# A nanobody against a Pseudomonas colicin immunity domain

The nanobody covered a patch of helix and loop on a colicin immunity domain-containing protein from Pseudomonas. Two helical segments offered phenylalanine rings bordered by charged, mostly acidic side chains, and the loop between them offered backbone for hydrogen bonding.

Target sequence, possibly one domain of the protein: MNSPCVEYRDLMWKYLSGELSVLAFQMSYIDKFKGERRALDEDVFLLLDELFGDADAYTEDEGLLMEDSEFYLDEQRFKEKVKYVFDKLRLKTG

Starting nanobody: QVQLVESGGGLVQAGGSLRLSCAVSGRTDSIDAVGWFRQAPGKEREFVAGIRWEIGIMYVADSAKGRFTISRDNAKNSVYLQMDSLKPEDTALYYCAAAKKVTGKGAIEPEKYDYWGQGTQVTVSS

Co-folded model of the target and the binder:
């Protein structure tokens, strides 16, 4: 199977391309990262670990979004963060 | 609190191997990451490898990539650094450290780690 970069990049693309819903991606990403047992290069780790926190902060609860918009993410902001990480991983994999 | 005790350092020829151990004790439910750092004479401490404590994600510095392997024994609350293909430039005092909370680049920054062992010397001769 491929390097971690390729696997995470491809998962993000499934969301960005519309194949996965945001909730399906959130669950898949969190599960994949929690199950990651390969030692990650530090730059890849930093990208994936930050996105893991973003996935935890994603919510559809409008009350939480209104109470603390700096902490919680709506889908538009979450998708922007996924796109940023996807682009960085794409550059590392060519 | 949290205590860390390193062991396994020593003198080894270039190309050789050493395995460092870090025994982590105390309030281990309060830590977020454990990392290995090293400091050569005249240099600043630098990140070598780390592990996010609860979820077990392991990460390594470019300088350690392909040569060093971090691992953890959950039953013993111990963290290991297997060091292979050692070079003279790996000579340093190696520290085990724990952080109560890390975010972003803090996971690789020594100043974000709250608890430190006394260090174990690794000397690689040519």
């Amino acid at each position: 199977m491929n390097s971690p970069c390729v696997e995470y990049r491809d998962l993000m693309w499934k969301y960005l391309s519309g194949e996965l819903s945001v909730l399906a991606f959130q669950m898949s990403y969190i599960d994949k990262f929690k199950g990651e047992r390969r030692a990650l290069d530090e730059d890849v780790f930093l990208l994936l670990d930050e996105l893991f926190g973003d996935a935890d902060a994603y919510t559809e609860d409008e009350g939480l979004l209104m109470e603390d918009s700096e902490f919680y993410l709506d889908e538009q902001r979450f998708k922007e963060k996924v796109k940023y990480v996807f682009d960085k991983l794409r550059l590392k994999t060519g | 609190q949290v205590q860390l005790v390193e062991s396994g350092g020593g003198l080894v020829q270039a190309g050789g191997s050493l395995r460092l151990s870090c025994a982590v004790s105390g309030r281990t439910d309060s830590i977020d990451a454990v990392g290995w750092f090293r400091q050569a004479p005249g240099k600043e401490r630098e990140f070598v490898a780390g592990i996010r404590w609860e979820i077990g994600i392991m990460y390594v510095a470019d300088s350690a990539k392909g040569r060093f392997t971090i691992s953890r024994d959950n039953a013993k609350n111990s963290v290991y650094l297997q060091m292979d293909s050692l070079k003279p430039e790996d000579t340093a005092l190696y520290y085990c450290a724990a952080a109560k909370k890390v975010t972003g680049k803090g996971a690789i920054e020594p100043e974000k780690y709250d608890y430190w062992g006394q260090g174990t010397q690794v000397t690689v001769s040519s």

All structures and outcomes described here came from computation, and none was checked by experiment. Numbering is sequential along each chain and follows no antibody scheme.

At the start, the binder's CDR2 loop lay across target Phe33, Phe45 and the intervening loop, while CDR3 reached target Glu42 and Phe45. Each step altered the parent sequence, meaning the best design so far, and was judged against it.

## CDR2 and the surface around target Phe45

Step 1 combined Met58→Tyr and Tyr59→Ile in the binder. Met58 had rested on target Ala39 and shared a backbone hydrogen bond with Leu40, while Tyr59 had lain against target Phe45. The variant was predicted to bind far worse. It could not be placed reliably on the target, and this step alone could not apportion the loss.

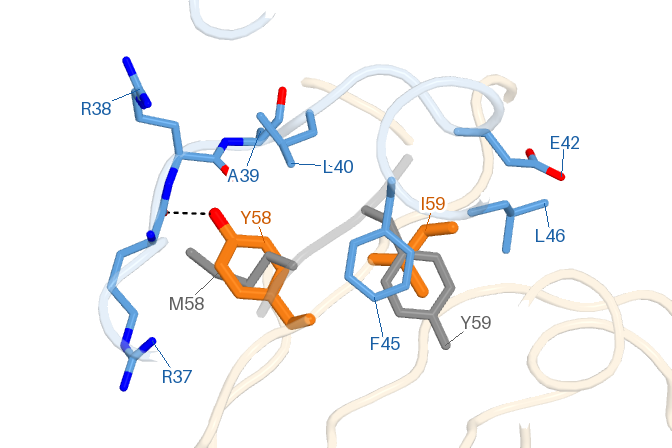
Met58→Tyr and Tyr59→Ile near target Ala39, Leu40 and Phe45, with old side chains in gray, new ones in orange and target residues in blue. Here and below, any dashes link polar atoms that lie close in one sampled model; only those that persist from model to model count as bonds in the text.

Step 2 made the single substitution Tyr59→Trp, enlarging the ring that met target Phe45. Predicted binding was essentially unchanged. Trp59 kept that contact and reached target Glu42, but binder Arg52 and Ala107 lost touch with Phe45, as did Ile57 with target Glu36. The gain and the losses may have cancelled, and the parent sequence was kept.

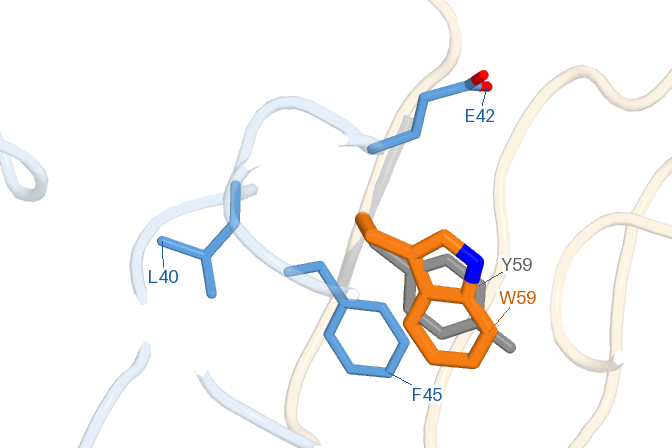
Tyr59→Trp beside target Leu40, Glu42 and Phe45.

Step 3 paired Arg52→His with Tyr59→Asn. Both original residues had touched target Phe45, and Arg52 had also formed a salt bridge with target Asp49. Together the substitutions were computed to be highly unfavorable. No dependable binding arrangement emerged. A short, mostly neutral histidine would struggle to keep the salt bridge and asparagine offers little surface to a phenyl ring, so either could have contributed.

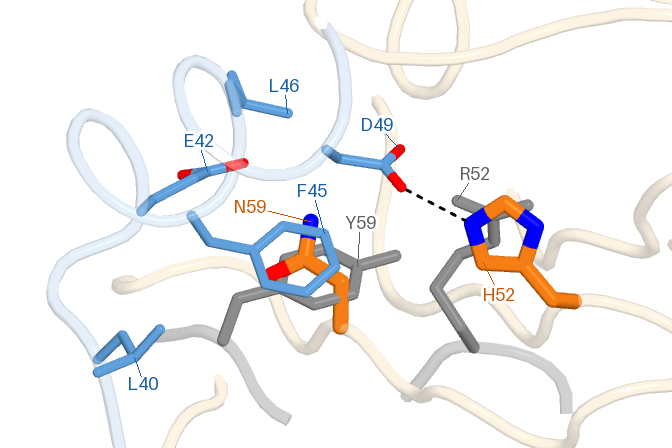
Arg52→His and Tyr59→Asn with target Glu42, Phe45 and Asp49.

Step 4 introduced Gly56→Tyr along with Tyr59→Trp. Gly56 had made no consistent contact, whereas Tyr59 had leaned on target Phe45. This design was expected to be a weaker binder. Tyr56 only grazed target Glu36, and Trp59 stayed on Phe45 while binder Arg52 left it. Since tryptophan alone had been neutral, the cost probably came from position 56, where glycine may permit a loop shape that tyrosine resists.

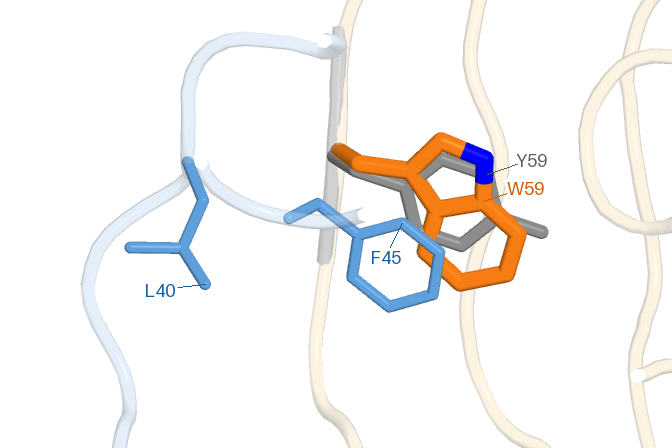
Tyr59→Trp, one of the paired substitutions, beside target Leu40 and Phe45.

In step 5, Tyr59→Leu exchanged the ring on target Phe45 for a branched aliphatic group. The change was expected to hurt binding severely. The nanobody no longer had a well-defined position, suggesting that hydrophobicity alone was insufficient here.

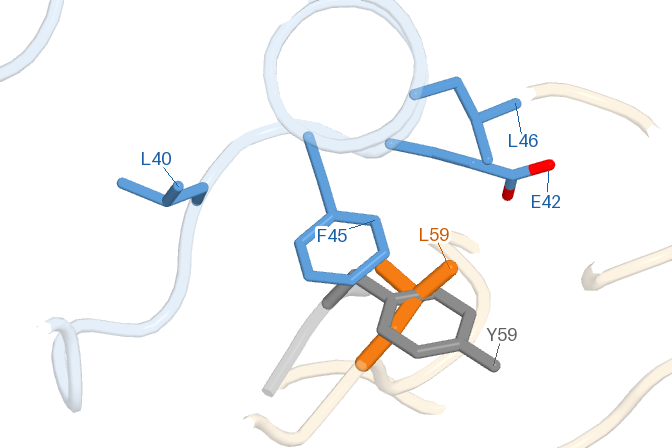
Tyr59→Leu among target Leu40, Glu42, Phe45 and Leu46.

## CDR3 beside target Glu42

Step 6, Ile108→Ala, shortened a CDR3 side chain that had rested against target Glu42. The resulting nanobody was predicted to bind much more weakly. Its placement became uncertain. Isoleucine can cover the nonpolar stem of a glutamate and may also have braced CDR3, and a methyl group would do little of either.

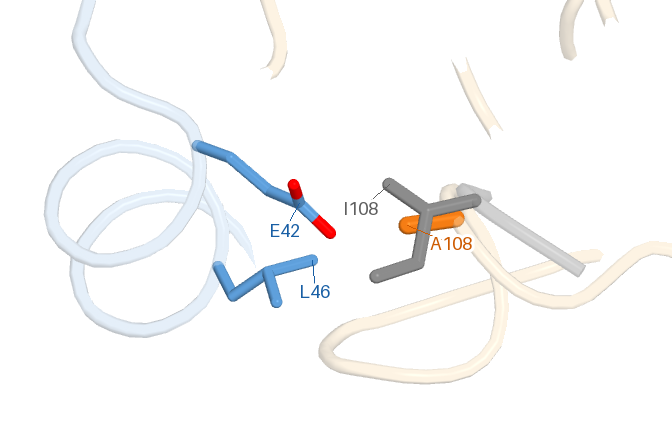
Ile108→Ala near target Glu42 and Leu46.

## CDR2 along the target's loop and flanking helices

Step 7 tried Tyr59→Arg, putting a positive charge where the ring had met target Phe45. It was computed to be strongly unfavorable. No credible complex formed, so the nearby acidic residues of the target apparently could not compensate for the lost ring.

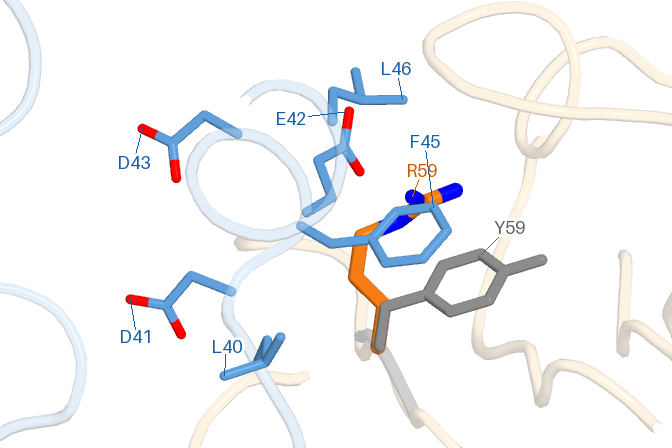
Tyr59→Arg, overlaid on the parent's pose, with target Asp41, Glu42, Asp43 and Phe45.

Step 8 applied Tyr59→Ile by itself at the same Phe45 contact. The design was expected to be a far weaker binder. Like leucine, isoleucine gave no settled arrangement, perhaps for want of a flat face. This substitution was thus enough to account for step 1, leaving the effect of Met58→Tyr unknown.

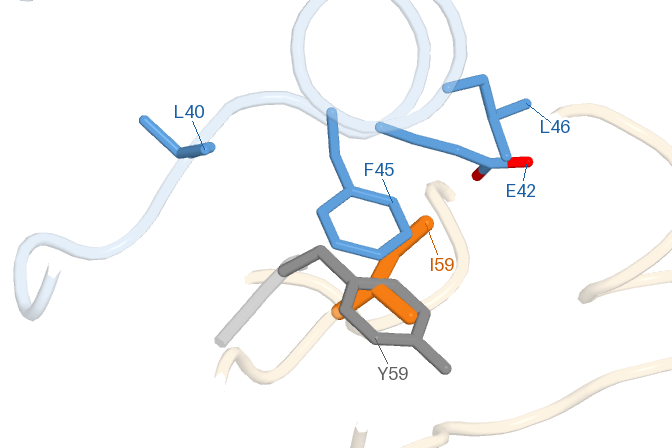
Tyr59→Ile beside target Leu40, Glu42, Phe45 and Leu46.

With Tyr59→Val, step 9 placed a smaller branched residue opposite target Phe45. Predicted binding was much worse. The contacts could not be assigned with confidence, but valine presumably lacked both the reach and the shape of the ring.

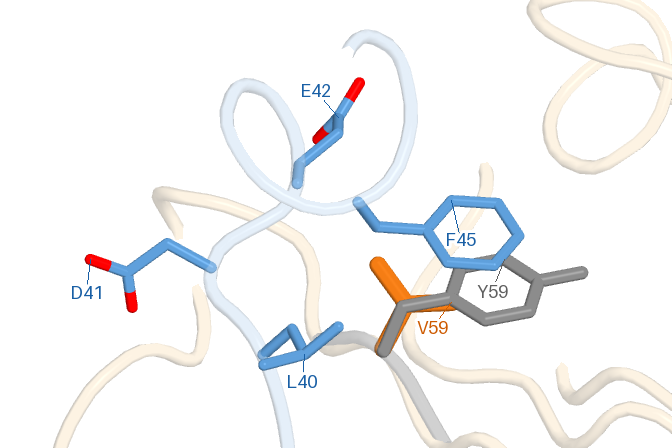
Tyr59→Val with target Leu40, Asp41, Glu42 and Phe45.

Step 10 made Ile57→Tyr, at a residue nestled among target Phe33, Glu36 and Phe45. This was expected to hurt greatly. The nanobody found no reliable seat, possibly because a space suited to compact isoleucine could not accept a long, rigid ring with a polar tip.

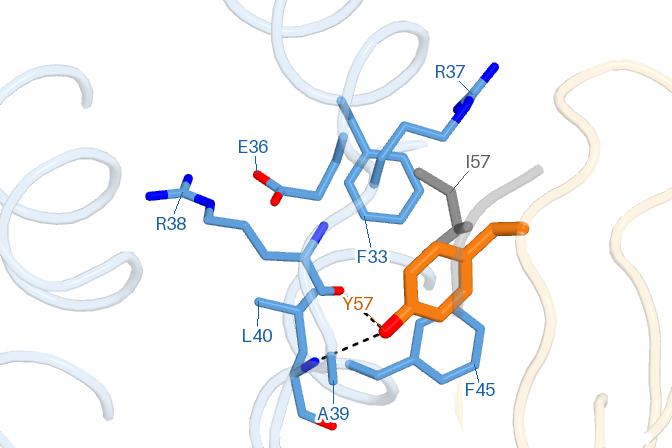
Ile57→Tyr among target Phe33, Glu36, Leu40 and Phe45.

Step 11 joined Met58→Ile to Tyr59→Asp. The methionine had contacted target Ala39 and the Leu40 backbone, and the tyrosine had contacted Phe45. The double variant was predicted to bind far more weakly. Its orientation was unresolved. Aspartate would put a negative charge beside a phenyl ring and target Glu42, a plausible penalty, although neither substitution was examined alone.

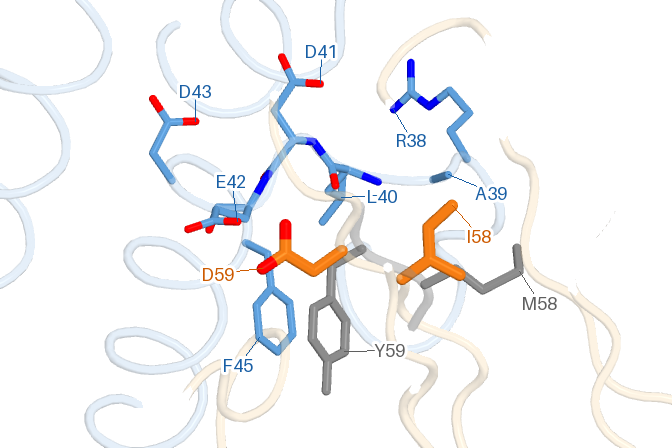
Met58→Ile and Tyr59→Asp, superimposed on the parent's pose, near target Ala39, Leu40, Glu42 and Phe45.

In step 12, Tyr59→His changed the type of ring facing target Phe45. The substitution was computed to be very unfavorable. No trustworthy placement remained. Histidine is aromatic but smaller and more polar than tyrosine or tryptophan, which suggested that the site needed a broad hydrophobic ring.

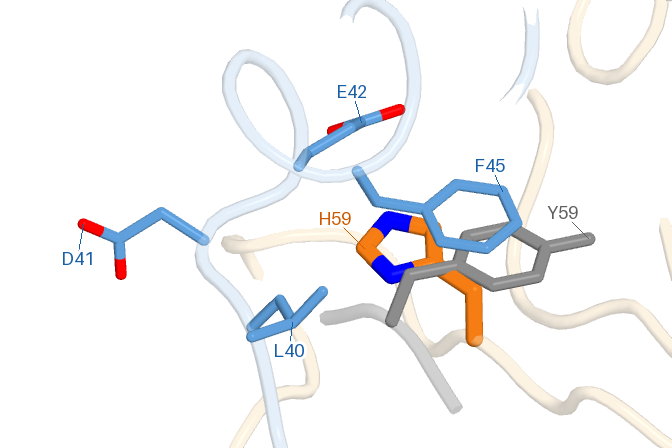
Tyr59→His near target Leu40, Asp41, Glu42 and Phe45.

## CDR2 and CDR3 at the target's acidic helix

Step 13 combined Met58→Leu, at the contact with target Ala39 and Leu40, and Ile108→Glu, at the contact with target Glu42. The pair was predicted to make binding far worse. The complex was too uncertain to interpret. Repulsion between the glutamates and loss of the isoleucine's packing would fit step 6, but leucine could also have played a part.

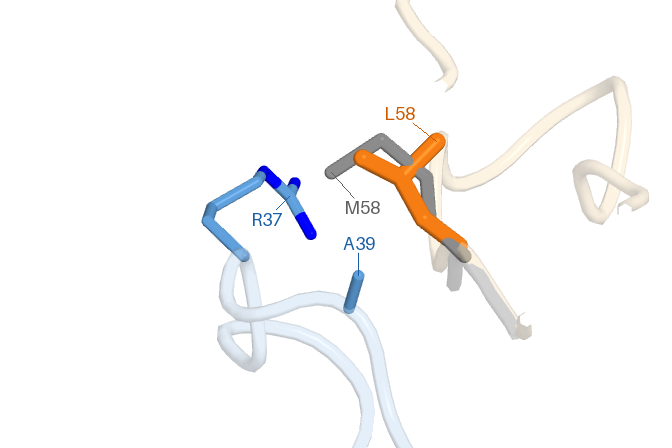
Met58→Leu, overlaid on the parent's pose, beside target Arg37 and Ala39.

Step 14 introduced Ala107→Lys, where the alanine had touched target Phe45. The variant was predicted to bind more tightly and became the parent sequence. Lys107 retained the Phe45 contact, lay against target Asp49 and formed a salt bridge with it. Its hydrocarbon stem probably took over the alanine's role while carrying a positive charge to the carboxylate.

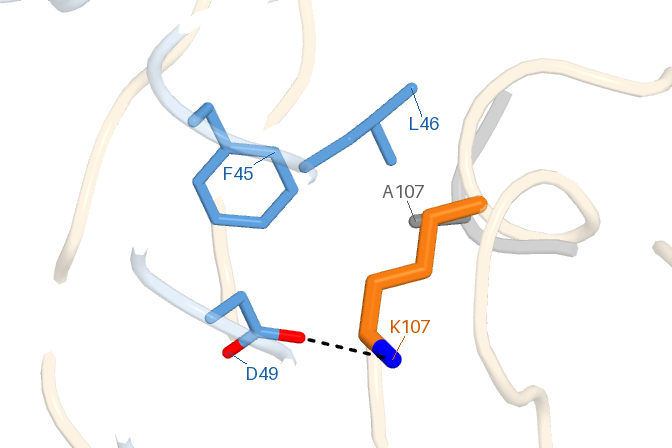
Ala107→Lys with target Phe45, Leu46 and Asp49.

Step 15 added Ile57→Lys to this parent, replacing the side chain between target Phe33, Glu36 and Phe45. The result was expected to be a much weaker binder. It had no clear docking position. Burying a charge between phenyl rings likely cost more than Glu36 could repay, and, as with tyrosine, a longer, more polar residue seemed a poor fit.

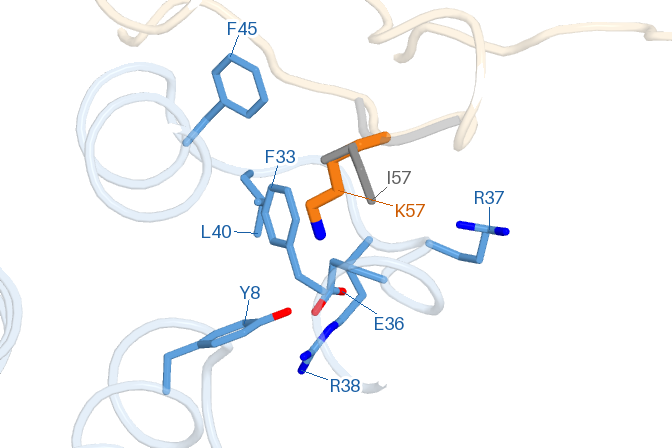
Ile57→Lys, superimposed on the parent's pose, among target Phe33, Glu36 and Phe45.

Step 16 repeated Tyr59→His at the target Phe45 contact, now with Lys107 in the binder. It was predicted to bind far worse than the parent sequence. His59 still touched Phe45, but the nanobody shifted. Binder Arg52 moved from target Phe45 to Phe52, and Ile55 and Ile57 picked up target Lys34. Binder Phe47 lost target Glu42, and Ile55 lost its backbone hydrogen bond to target Arg37. The smaller ring apparently could not hold the original alignment.

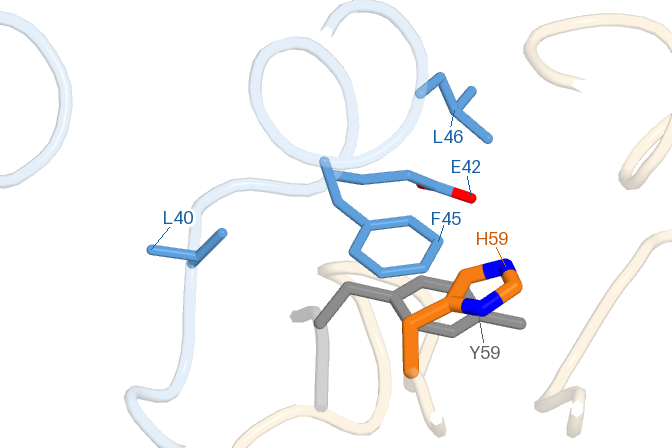
Tyr59→His beside target Leu40, Glu42, Phe45 and Leu46.

Step 17 paired Ile55→Asp with Lys107→Gln. Ile55 had covered target Phe33 and made the backbone hydrogen bond to Arg37, while Lys107 had engaged target Phe45 and Asp49. The combination was expected to hurt badly. No convincing complex was obtained. Aspartate would set a charge against a hydrophobic ring and glutamine cannot form a salt bridge, but their shares of the loss were not separated.

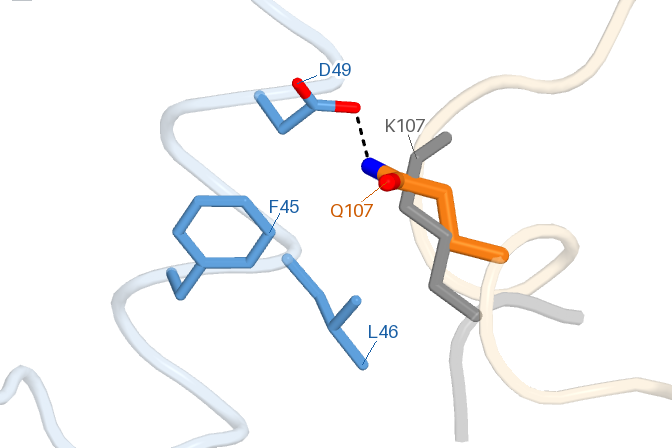
Lys107→Gln near target Phe45, Leu46 and Asp49.

Step 18 made Gly104→Ser, at a CDR3 residue that had only brushed target Leu46. The substitution was computed to be favorable and joined Lys107 in the parent sequence. Ser104 sat against target Asp49 and Glu50, hydrogen bonding to the former and to the backbone of the latter. Binder Lys107 gave up its packing against Asp49 but kept the salt bridge. A small hydroxyl-bearing side chain seemed to anchor CDR3 without crowding it.

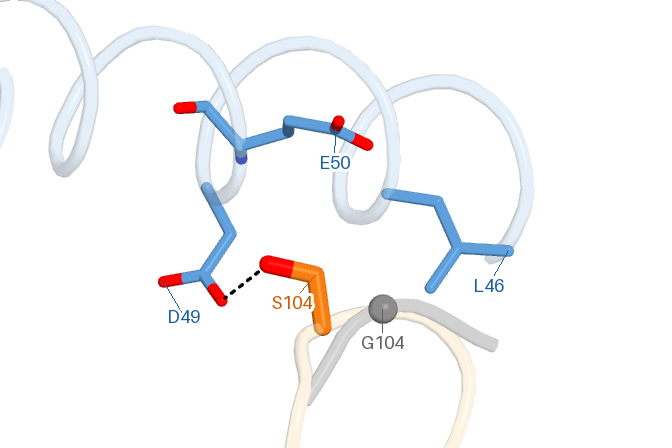
Gly104→Ser with target Leu46, Asp49 and Glu50.

Step 19 combined Glu54→Asp and Tyr59→Phe. Glu54 had had no lasting contact with the target, and Tyr59 had rested on target Phe45. This design was predicted to bind better, and both substitutions were kept. Asp54 likewise lacked a steady partner, Phe59 stayed on Phe45, and binder Ile55 gained a contact with target Lys34. The tyrosine hydroxyl appeared dispensable, but the contacts did not clearly explain the gain or show which substitution supplied it.

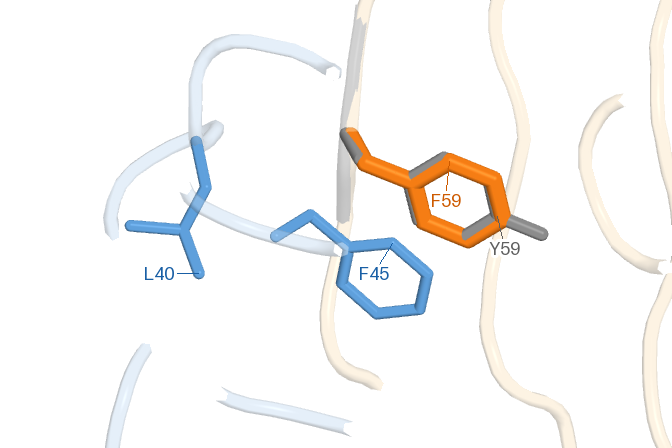
Tyr59→Phe beside target Leu40 and Phe45.

## The whole interface

The best design came from step 19 and carried Glu54→Asp, Tyr59→Phe, Gly104→Ser and Ala107→Lys. It was expected to be a much stronger binder than the starting nanobody, and its interface was modelled with confidence.

Final sequence: QVQLVESGGGLVQAGGSLRLSCAVSGRTDSIDAVGWFRQAPGKEREFVAGIRWDIGIMFVADSAKGRFTISRDNAKNSVYLQMDSLKPEDTALYYCAAAKKVTSKGKIEPEKYDYWGQGTQVTVSS

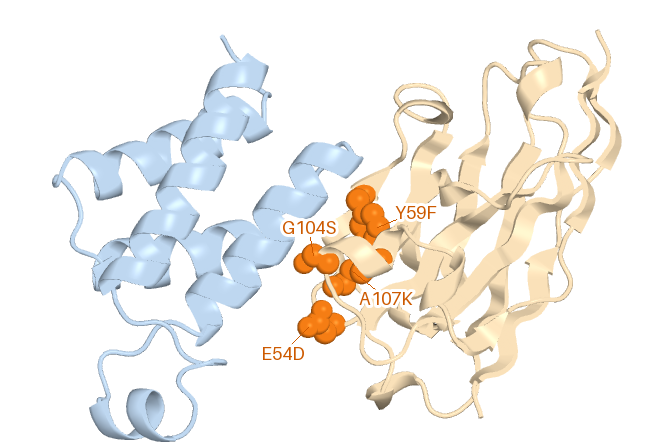
The final complex, with the target in pale blue, the binder in pale orange and side chains that differ from the start as orange spheres.

The predictions favored a closely fitted hydrophobic center. Binder position 59 called for a broad aromatic ring against target Phe45: phenylalanine or tyrosine, with tryptophan tolerated. Isoleucine was preferred at 57, between target Phe33 and Phe45, and at 108, against target Glu42 and Leu46. Binder Ile55 covered target Phe33, Lys34 and Phe52, though it was never changed alone.

Around that center, the favored design offered polar partners to the target's acids and backbone. Lysine at 107 and serine at 104 joined binder Arg52 around target Asp49. Binder Lys65 kept its salt bridge to target Asp41, and the backbones of Met58 and Val60 stayed paired with the target's at Leu40 and Glu42.

The predictions disfavored aliphatic residues, histidine or arginine at 59, tyrosine or lysine at 57, alanine at 108 and probably bulk at 56. Acidic residues at 55, 59 or 108 also looked best avoided, although that evidence came only from paired substitutions.